Designing an antibody against a DUF2795 domain-containing protein

The surface this antibody Fv covers has two parts: a glycine-rich loop near the target's N-terminus, and a neighbouring patch of helices with exposed hydrophobic side chains. The target is a DUF2795 domain-containing protein from Actinomycetota, or possibly one domain of it.

Target sequence: MDNLGSMGNIQQYLQGINFPAQKEEVASGAEGNGAPQGVVDQIRNAATERFNGPQEVMQAIGGGQ

Starting antibody: VH: QVQLVQSGAEVKKPGSSVKVSCKASGGSIRNLDISWVRQAPGQGLEWMGWIIPRLEMTNYAQKFQGRVIITADESSNTAYMELNSLKSEDTAVYYCAKLRRADYDDFNYLFLFKDGIWGQGTMVTVSS VL: DIVLTQTPLSLPVSLGDQASISCRSSQSLLHSNGNSYLHWYLQKPGQSPKLLIYKVSNRYSGVPDRFSGSGSGTDFTLKISRVEAEDLGVYFCSQESVDSPPTFGAGTKLELK

Structure prediction before any mutation:
């Protein structure tokens, strides 16, 4: 079930999204996949309006200082 | 520079709970990804879980699923680890540690203990 | 979970000796990006662990060049070219991978003979 890496399972929230995709398309897709609201909010607040793939989404919502 | 300062040592009875605090300075807890590990006397380290406050995400090691709760409070700039239903085998030093994202994680967001920023540890002793 | 097996568990030395510590993982730590996320820590009594080496061979800031790391796949080594008193303590390897939660070796105690 879970990808057991350090973070593990963020990419599961992006399943079924056809890239390239618009920001709201990605946010809505992640929300529909059960992503925490913090993840959805970070997608919606990203400067990027269109994502070319899951890697760009992951980079845009990256945490930490 | 970010620093993590933990709450003091605790002595607990079996079946009770403990909540260890990890106060951040030099940065907002909202932007700090925090992992919790423990070390039983004379033994190695054991990962318990992490929190990414900005993403409202937590992840718990399978061993602790159902017994551990990790939270972060922005107003006090403090992360917490609560361990319930304590047993004598939970006697350990508990550490919080800052994680750092790997520079090139493509699909899985790898968190590294690379920064070398750890709290000083909190001894929790569980005894009858 | 990936199991890390350290040898030896205890390593008595005289100051000035070379020291070599092995860490073997239960499966390859080679990431598809070519890195291995195998790290080394030193823990002195009463202290938190301190990072020494990250990603097999990279010395963390402030770590003397007498410390070096090497290895690949499942076999990794930490070497200390000339042991000093400040190097005594317990050494741990750790791993981070997409296939496992973070795990740690049981430790190697570097101590005076």

Heavy and light chain residues carry the prefixes H: and L:, target residues carry none, and numbering is sequential along each chain. All structures and effects on binding here are computed predictions, not measurements.

At the start, CDR-H2 sets H:R54, H:L55 and H:M57 against the helical patch around V39 and Q42, while H:Y109 and H:F111 of CDR-H3 hold the loop at S6 and M7. Each variant is made from the best design so far, called the template, and is compared with it.

What happens when CDR-H3 takes the replacements H:F107M and H:N108Y?

Result: the modelled interface is about the same, and the template stays. Methionine gives up the phenylalanine's contact with P54, and position 108 merely trades a graze of G8 for one of M7. H:Y109 also loses M58 and H:F111 loses M7, so these contacts seem dispensable here.

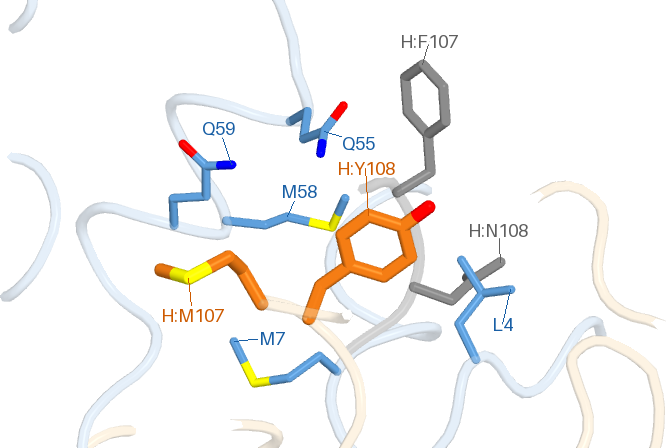
H:F107M and H:N108Y near M7, Q55 and M58, with old side chains gray, new ones orange and target residues blue. Throughout, dashed lines are the polar contacts of just the one model drawn; the text counts only contacts that most of the models share.

How about H:L110T with H:F111N, further along that loop?

Result: the modelled interface deteriorates sharply. In the template, H:F111 rests on S6 and M7 and hydrogen-bonds to S6 through its backbone, while H:L110 brushes both. The variant cannot be placed reliably, perhaps because small polar side chains make poor cover for a methionine.

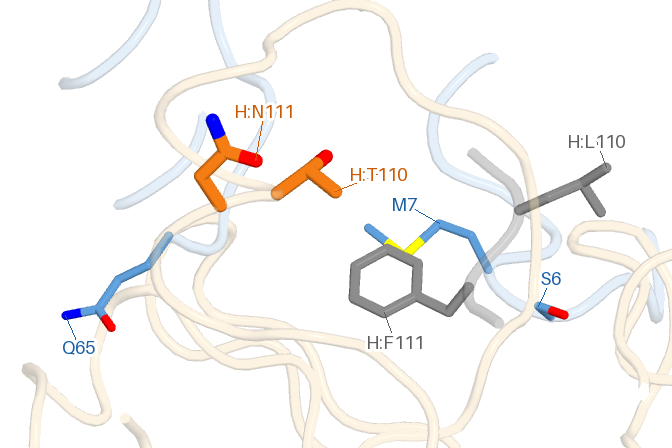
H:L110T and H:F111N beside S6, M7 and Q65.

What do H:L55F in CDR-H2 and L:V98L in CDR-L3 do together?

Result: the modelled interface holds level, so neither is kept. Phenylalanine retains V39 and Q42 and also reaches M7, I10 and I61, while L:L98 forms a backbone hydrogen bond with G5. However, H:R54 loses its hydrogen bond to Q42 and H:M57 leaves V39, which may cancel the gains.

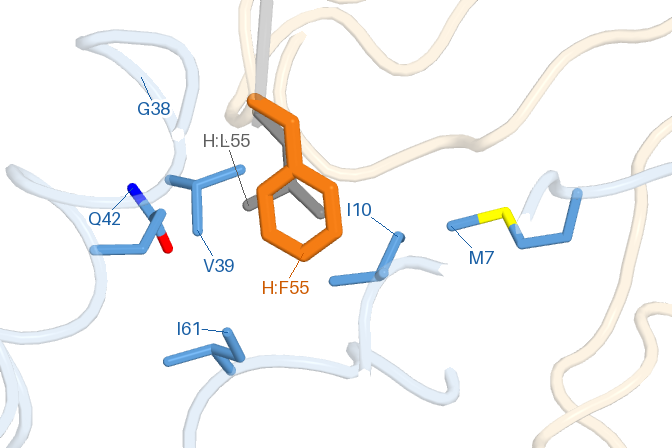
H:L55F among M7, I10, V39, Q42 and I61.

Suppose CDR-H2 carries H:R54M and H:L55I?

Result: a large deterioration of the modelled interface, with no dependable pose. The template's arginine hydrogen-bonds to Q42 and the backbone of I61, and its leucine lies against V39 and Q42. Methionine cannot donate those bonds, although isoleucine's different branching could also be responsible.

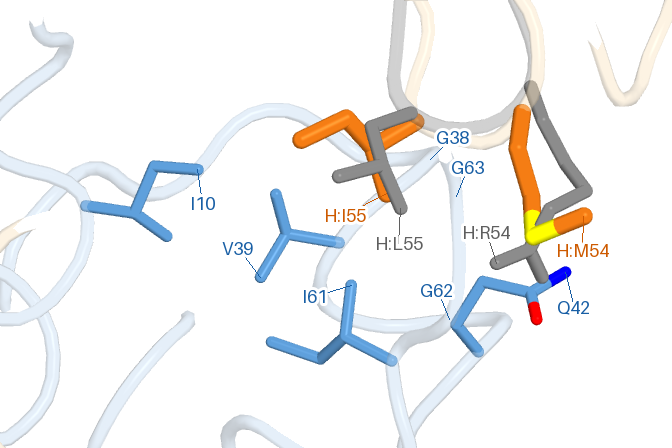
H:R54M and H:L55I facing V39, Q42 and I61.

Where does H:G27N in CDR-H1 lead, paired with H:F107L?

Result: the modelled interface is essentially unchanged, and the template stands. The asparagine just reaches Q65, where glycine had no lasting contact. Leucine leans on Q55 in place of P54, and H:R54 loses its hydrogen bond to Q42. Position 107 again appears tolerant.

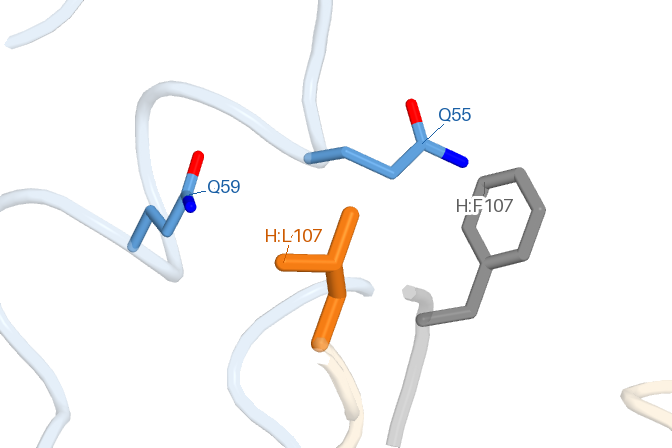
H:F107L next to Q55 and Q59.

What follows from changing the charges in CDR-H2 with H:R54E and H:E56N?

Result: the modelled interface deteriorates severely, and no convincing complex emerges. Glutamate cannot donate a hydrogen bond to the I61 backbone as arginine does, which is a plausible cause. H:E56, which lies against G38, changes too, so the blame cannot be divided.

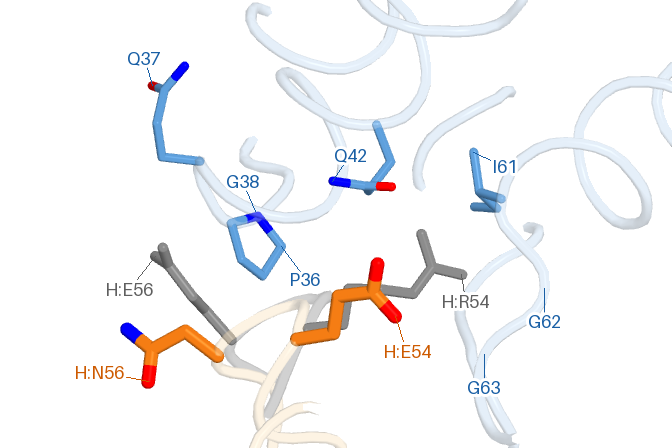
H:R54E and H:E56N near Q37, G38, Q42 and I61.

How does the design respond to two aromatic replacements, H:I52F in CDR-H2 and H:R101Y in CDR-H3?

Result: there is a steep deterioration in the modelled interface. H:I52 sits on M7 in the template and H:R101 on G62, but the variant has no trustworthy placement. Rigid rings may fit poorly at one or both sites.

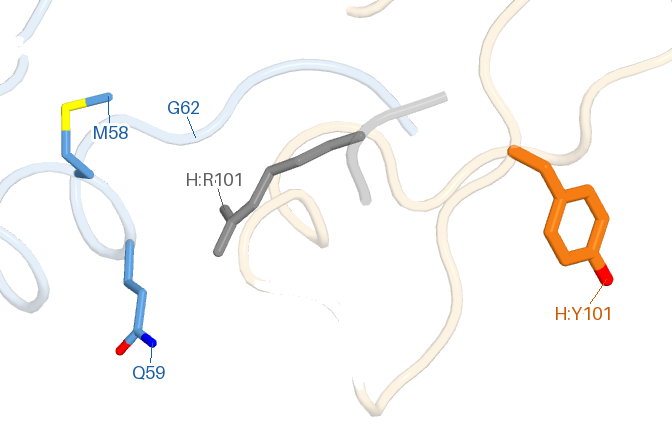
H:R101Y beside M58, Q59 and G62.

What would you expect of H:Y109D with L:S97T?

Result: the modelled interface deteriorates greatly, leaving the pose uncertain. H:Y109 spans M7, M58 and G62 and pairs its backbone with that of M7, whereas L:S97 only skims L4 and G5. Putting a charge between two target methionines is the likelier problem, though neither replacement is tested alone.

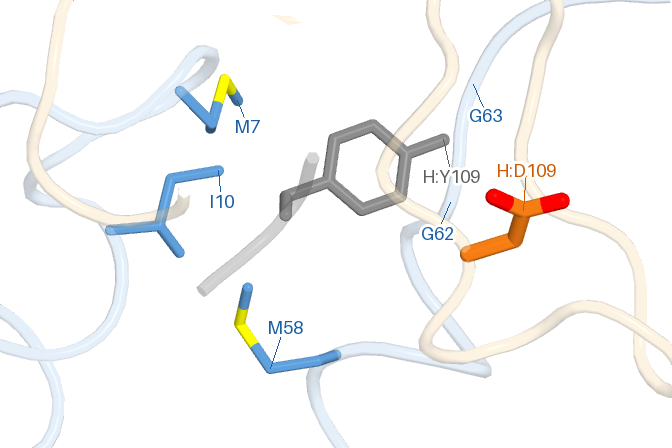
H:Y109D among M7, I10, M58 and G62.

And if L:V98L returns, this time with H:N108Q?

Result: no appreciable change in the modelled interface, and neither replacement is adopted. Position 108 shifts its faint contact from G8 to Q11, and L:L98 merely brushes N3, S6 and G8 instead of L4 and G5. Elsewhere H:R101 gains M7 as H:W50 loses S6.

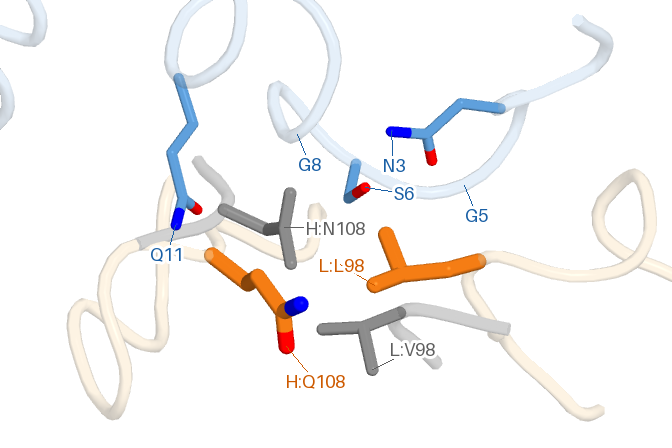
H:N108Q and L:V98L near N3, S6, G8 and Q11.

What comes of H:D106E and H:L110I, both in CDR-H3?

Result: the modelled interface improves greatly, and this variant becomes the template. Aspartate only grazes Q55 and M58, whereas the longer glutamate settles on P54. Isoleucine turns a glancing contact with M7 into real packing. Framework residue H:W47 also meets S6, and H:F107 gains a backbone hydrogen bond with I10. Together, two modest changes of shape seem to seat the loop better.

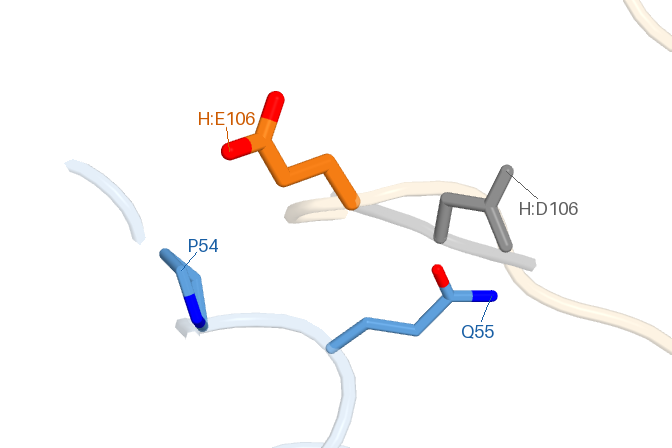
H:D106E beside P54 and Q55.

How do H:I110P and, in CDR-L3, L:D99N fare?

Result: the modelled interface deteriorates drastically, with no reliable pose to inspect. The template's H:I110 presses on M7, while L:D99 hardly reaches L4. Proline restricts the backbone and removes its amide hydrogen, which may keep CDR-H3 from lying along the target loop.

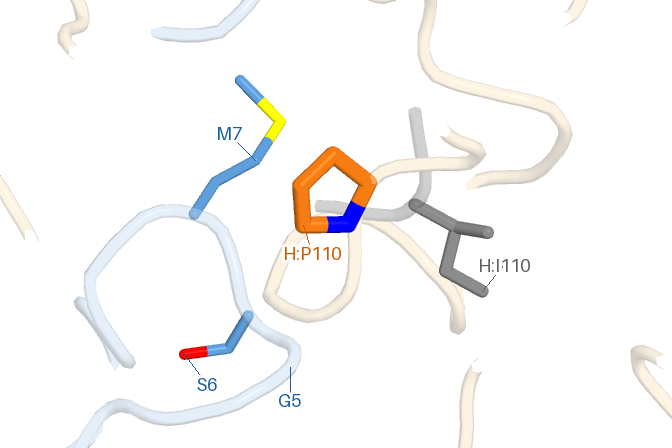
H:I110P next to G5, S6 and M7.

What is the effect of H:F107Y combined with L:P102A?

Result: the modelled interface improves, and both replacements enter the template. Surprisingly, each touches the target less. Position 107 gives up P54 and its backbone bond with I10, keeping only a trace of Q11, and L:A102 eases off S6. The backbone bond with I10 passes to H:N108, which lets go of M7 and N9. H:Y104 meets G62, and H:Y109 exchanges M58 for N9. The benefit may come from this shift in how the loops align.

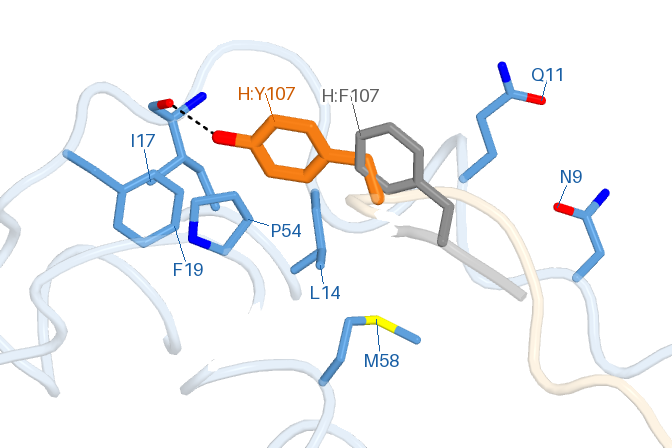
H:F107Y near Q11, L14, F19 and P54.

What if two aliphatic side chains are shortened, by H:L55V and H:I110A?

Result: a major deterioration of the modelled interface, and the variant finds no settled pose. In the current template, H:L55 covers V39, Q42 and I61, while H:I110 lies on I10 and M58 and pairs its backbone with G8. Shorter side chains probably leave these hydrophobic sites underfilled.

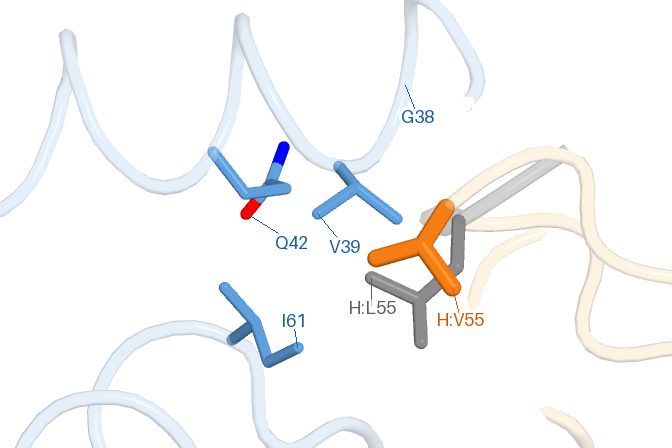
H:L55V facing V39, Q42 and I61.

On the light chain, what do L:Y37H in CDR-L1 and L:E96D in CDR-L3 bring?

Result: the modelled interface deteriorates heavily. Both original residues lie against M7; histidine makes no lasting contact, and aspartate hydrogen-bonds to S6 instead. The antibody shifts, and despite some new CDR-H3 contacts, H:W47 loses S6, H:W50 loses G8 and H:N108 loses its backbone bond with I10. Enclosing M7 may help hold the whole arrangement in place.

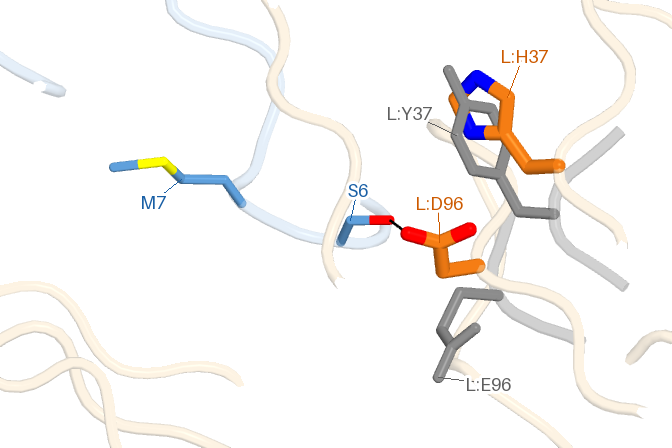
L:Y37H and L:E96D beside S6 and M7.

What happens when H:N108Y is paired with H:Y109L?

Result: the modelled interface improves, making this the template. H:Y108 keeps the backbone bond with I10, drops the one with Q11, and spreads across I10, Q11, L14, P54 and M58. H:L109 touches N9 as tyrosine did, and H:R101 gains a hydrogen bond to the I61 backbone. In the first variant H:Y108 scarcely meets the target, so its reach here probably depends on the realigned loop.

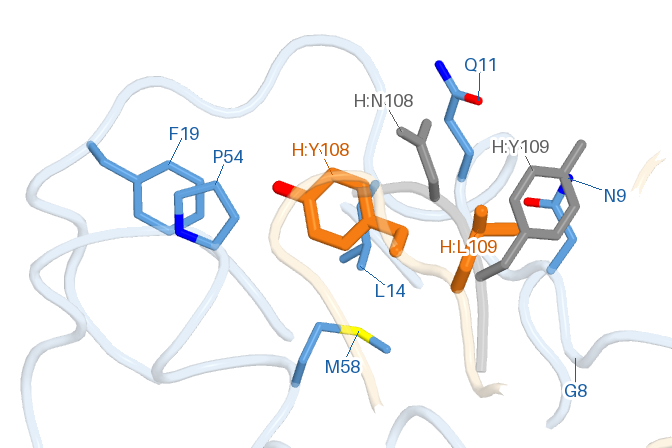
H:N108Y and H:Y109L among N9, Q11, L14, P54 and M58.

How does the pair H:R101P and L:P101L turn out?

Result: the modelled interface deteriorates by a wide margin. Arginine hydrogen-bonds to the backbones of I61 and G62 and rests on Q65, whereas proline only skims G62 to G64. The light chain leucine gains packing against S6, but the pose moves, taking H:W47 off S6 and H:L55 off I61. Losing the arginine's bonds at the helix end is a likely contributor.

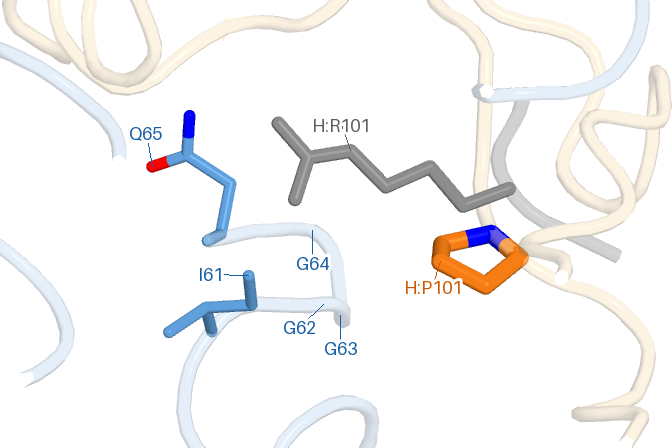
H:R101P alongside target residues I61 to Q65.

What about restoring two starting residues, with H:L109Y and H:I110L?

Result: the modelled interface deteriorates, and the template is retained. Position 109 touches N9 either way. Leucine at 110 keeps the backbone bond and packing with G8, and the contact with M58, but loses G62. H:Y104 gains a hydrogen bond to the G62 backbone while coming off M58, Q59 and G63, so thinner packing on that helix may explain the loss.

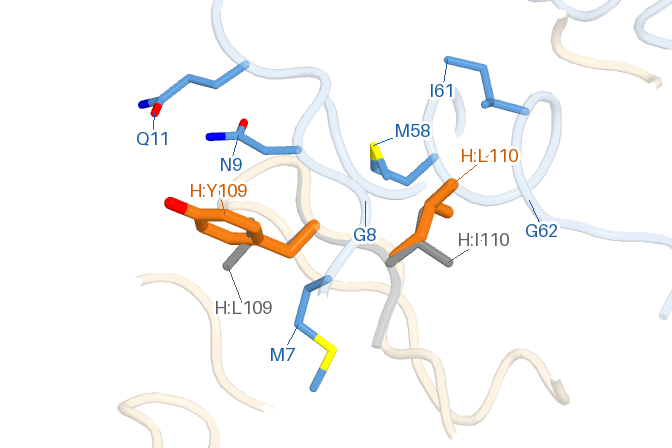
H:L109Y and H:I110L near G8, N9, M58 and G62.

The best design overall carries H:D106E, H:F107Y, H:N108Y, H:Y109L, H:L110I and L:P102A. Its modelled interface is greatly improved over the start and is predicted with confidence.

Final antibody: VH: QVQLVQSGAEVKKPGSSVKVSCKASGGSIRNLDISWVRQAPGQGLEWMGWIIPRLEMTNYAQKFQGRVIITADESSNTAYMELNSLKSEDTAVYYCAKLRRADYDEYYLIFLFKDGIWGQGTMVTVSS VL: DIVLTQTPLSLPVSLGDQASISCRSSQSLLHSNGNSYLHWYLQKPGQSPKLLIYKVSNRYSGVPDRFSGSGSGTDFTLKISRVEAEDLGVYFCSQESVDSPATFGAGTKLELK

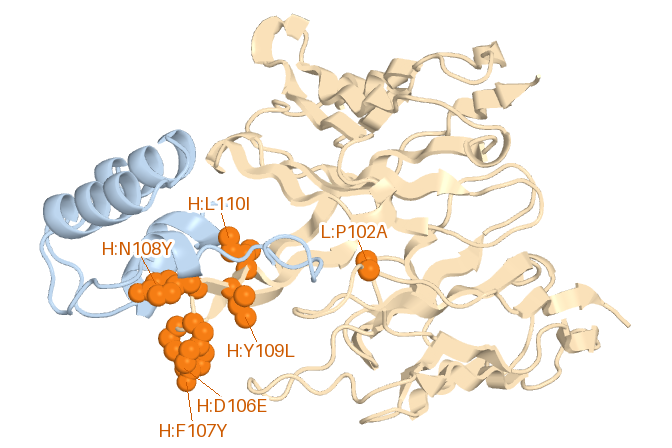
The whole final complex, with the target pale blue, the binder pale orange and side chains that differ from the start as orange spheres.

What, then, does this target want from a binder? Along its N-terminal loop, the predictions favor backbone pairing: H:Y108 with I10, H:I110 with G8, L:S97 with S6, and L:S100 with L4 and S6. They also favor enclosing M7, here with the rings of H:F111 and L:Y37 together with L:E96 and L:V98.

On the helices, they favor a hydrophobic residue of at least leucine's size at H:55 for V39 and I61, isoleucine at H:110 for M58 and G62, and tyrosines at H:104 and H:108 around M58. Arginine is preferred at H:54, beside Q42, and at H:101, where it can donate hydrogen bonds to the backbone of I61 and G62. H:107 is more forgiving, and H:109 accepts leucine or tyrosine.

The predictions disfavor proline at H:101 or H:110, acidic residues at H:54 or H:109, smaller side chains at H:55 or H:110, and trimming the residues around M7. Because the replacements all come in pairs, each single-position preference remains an inference.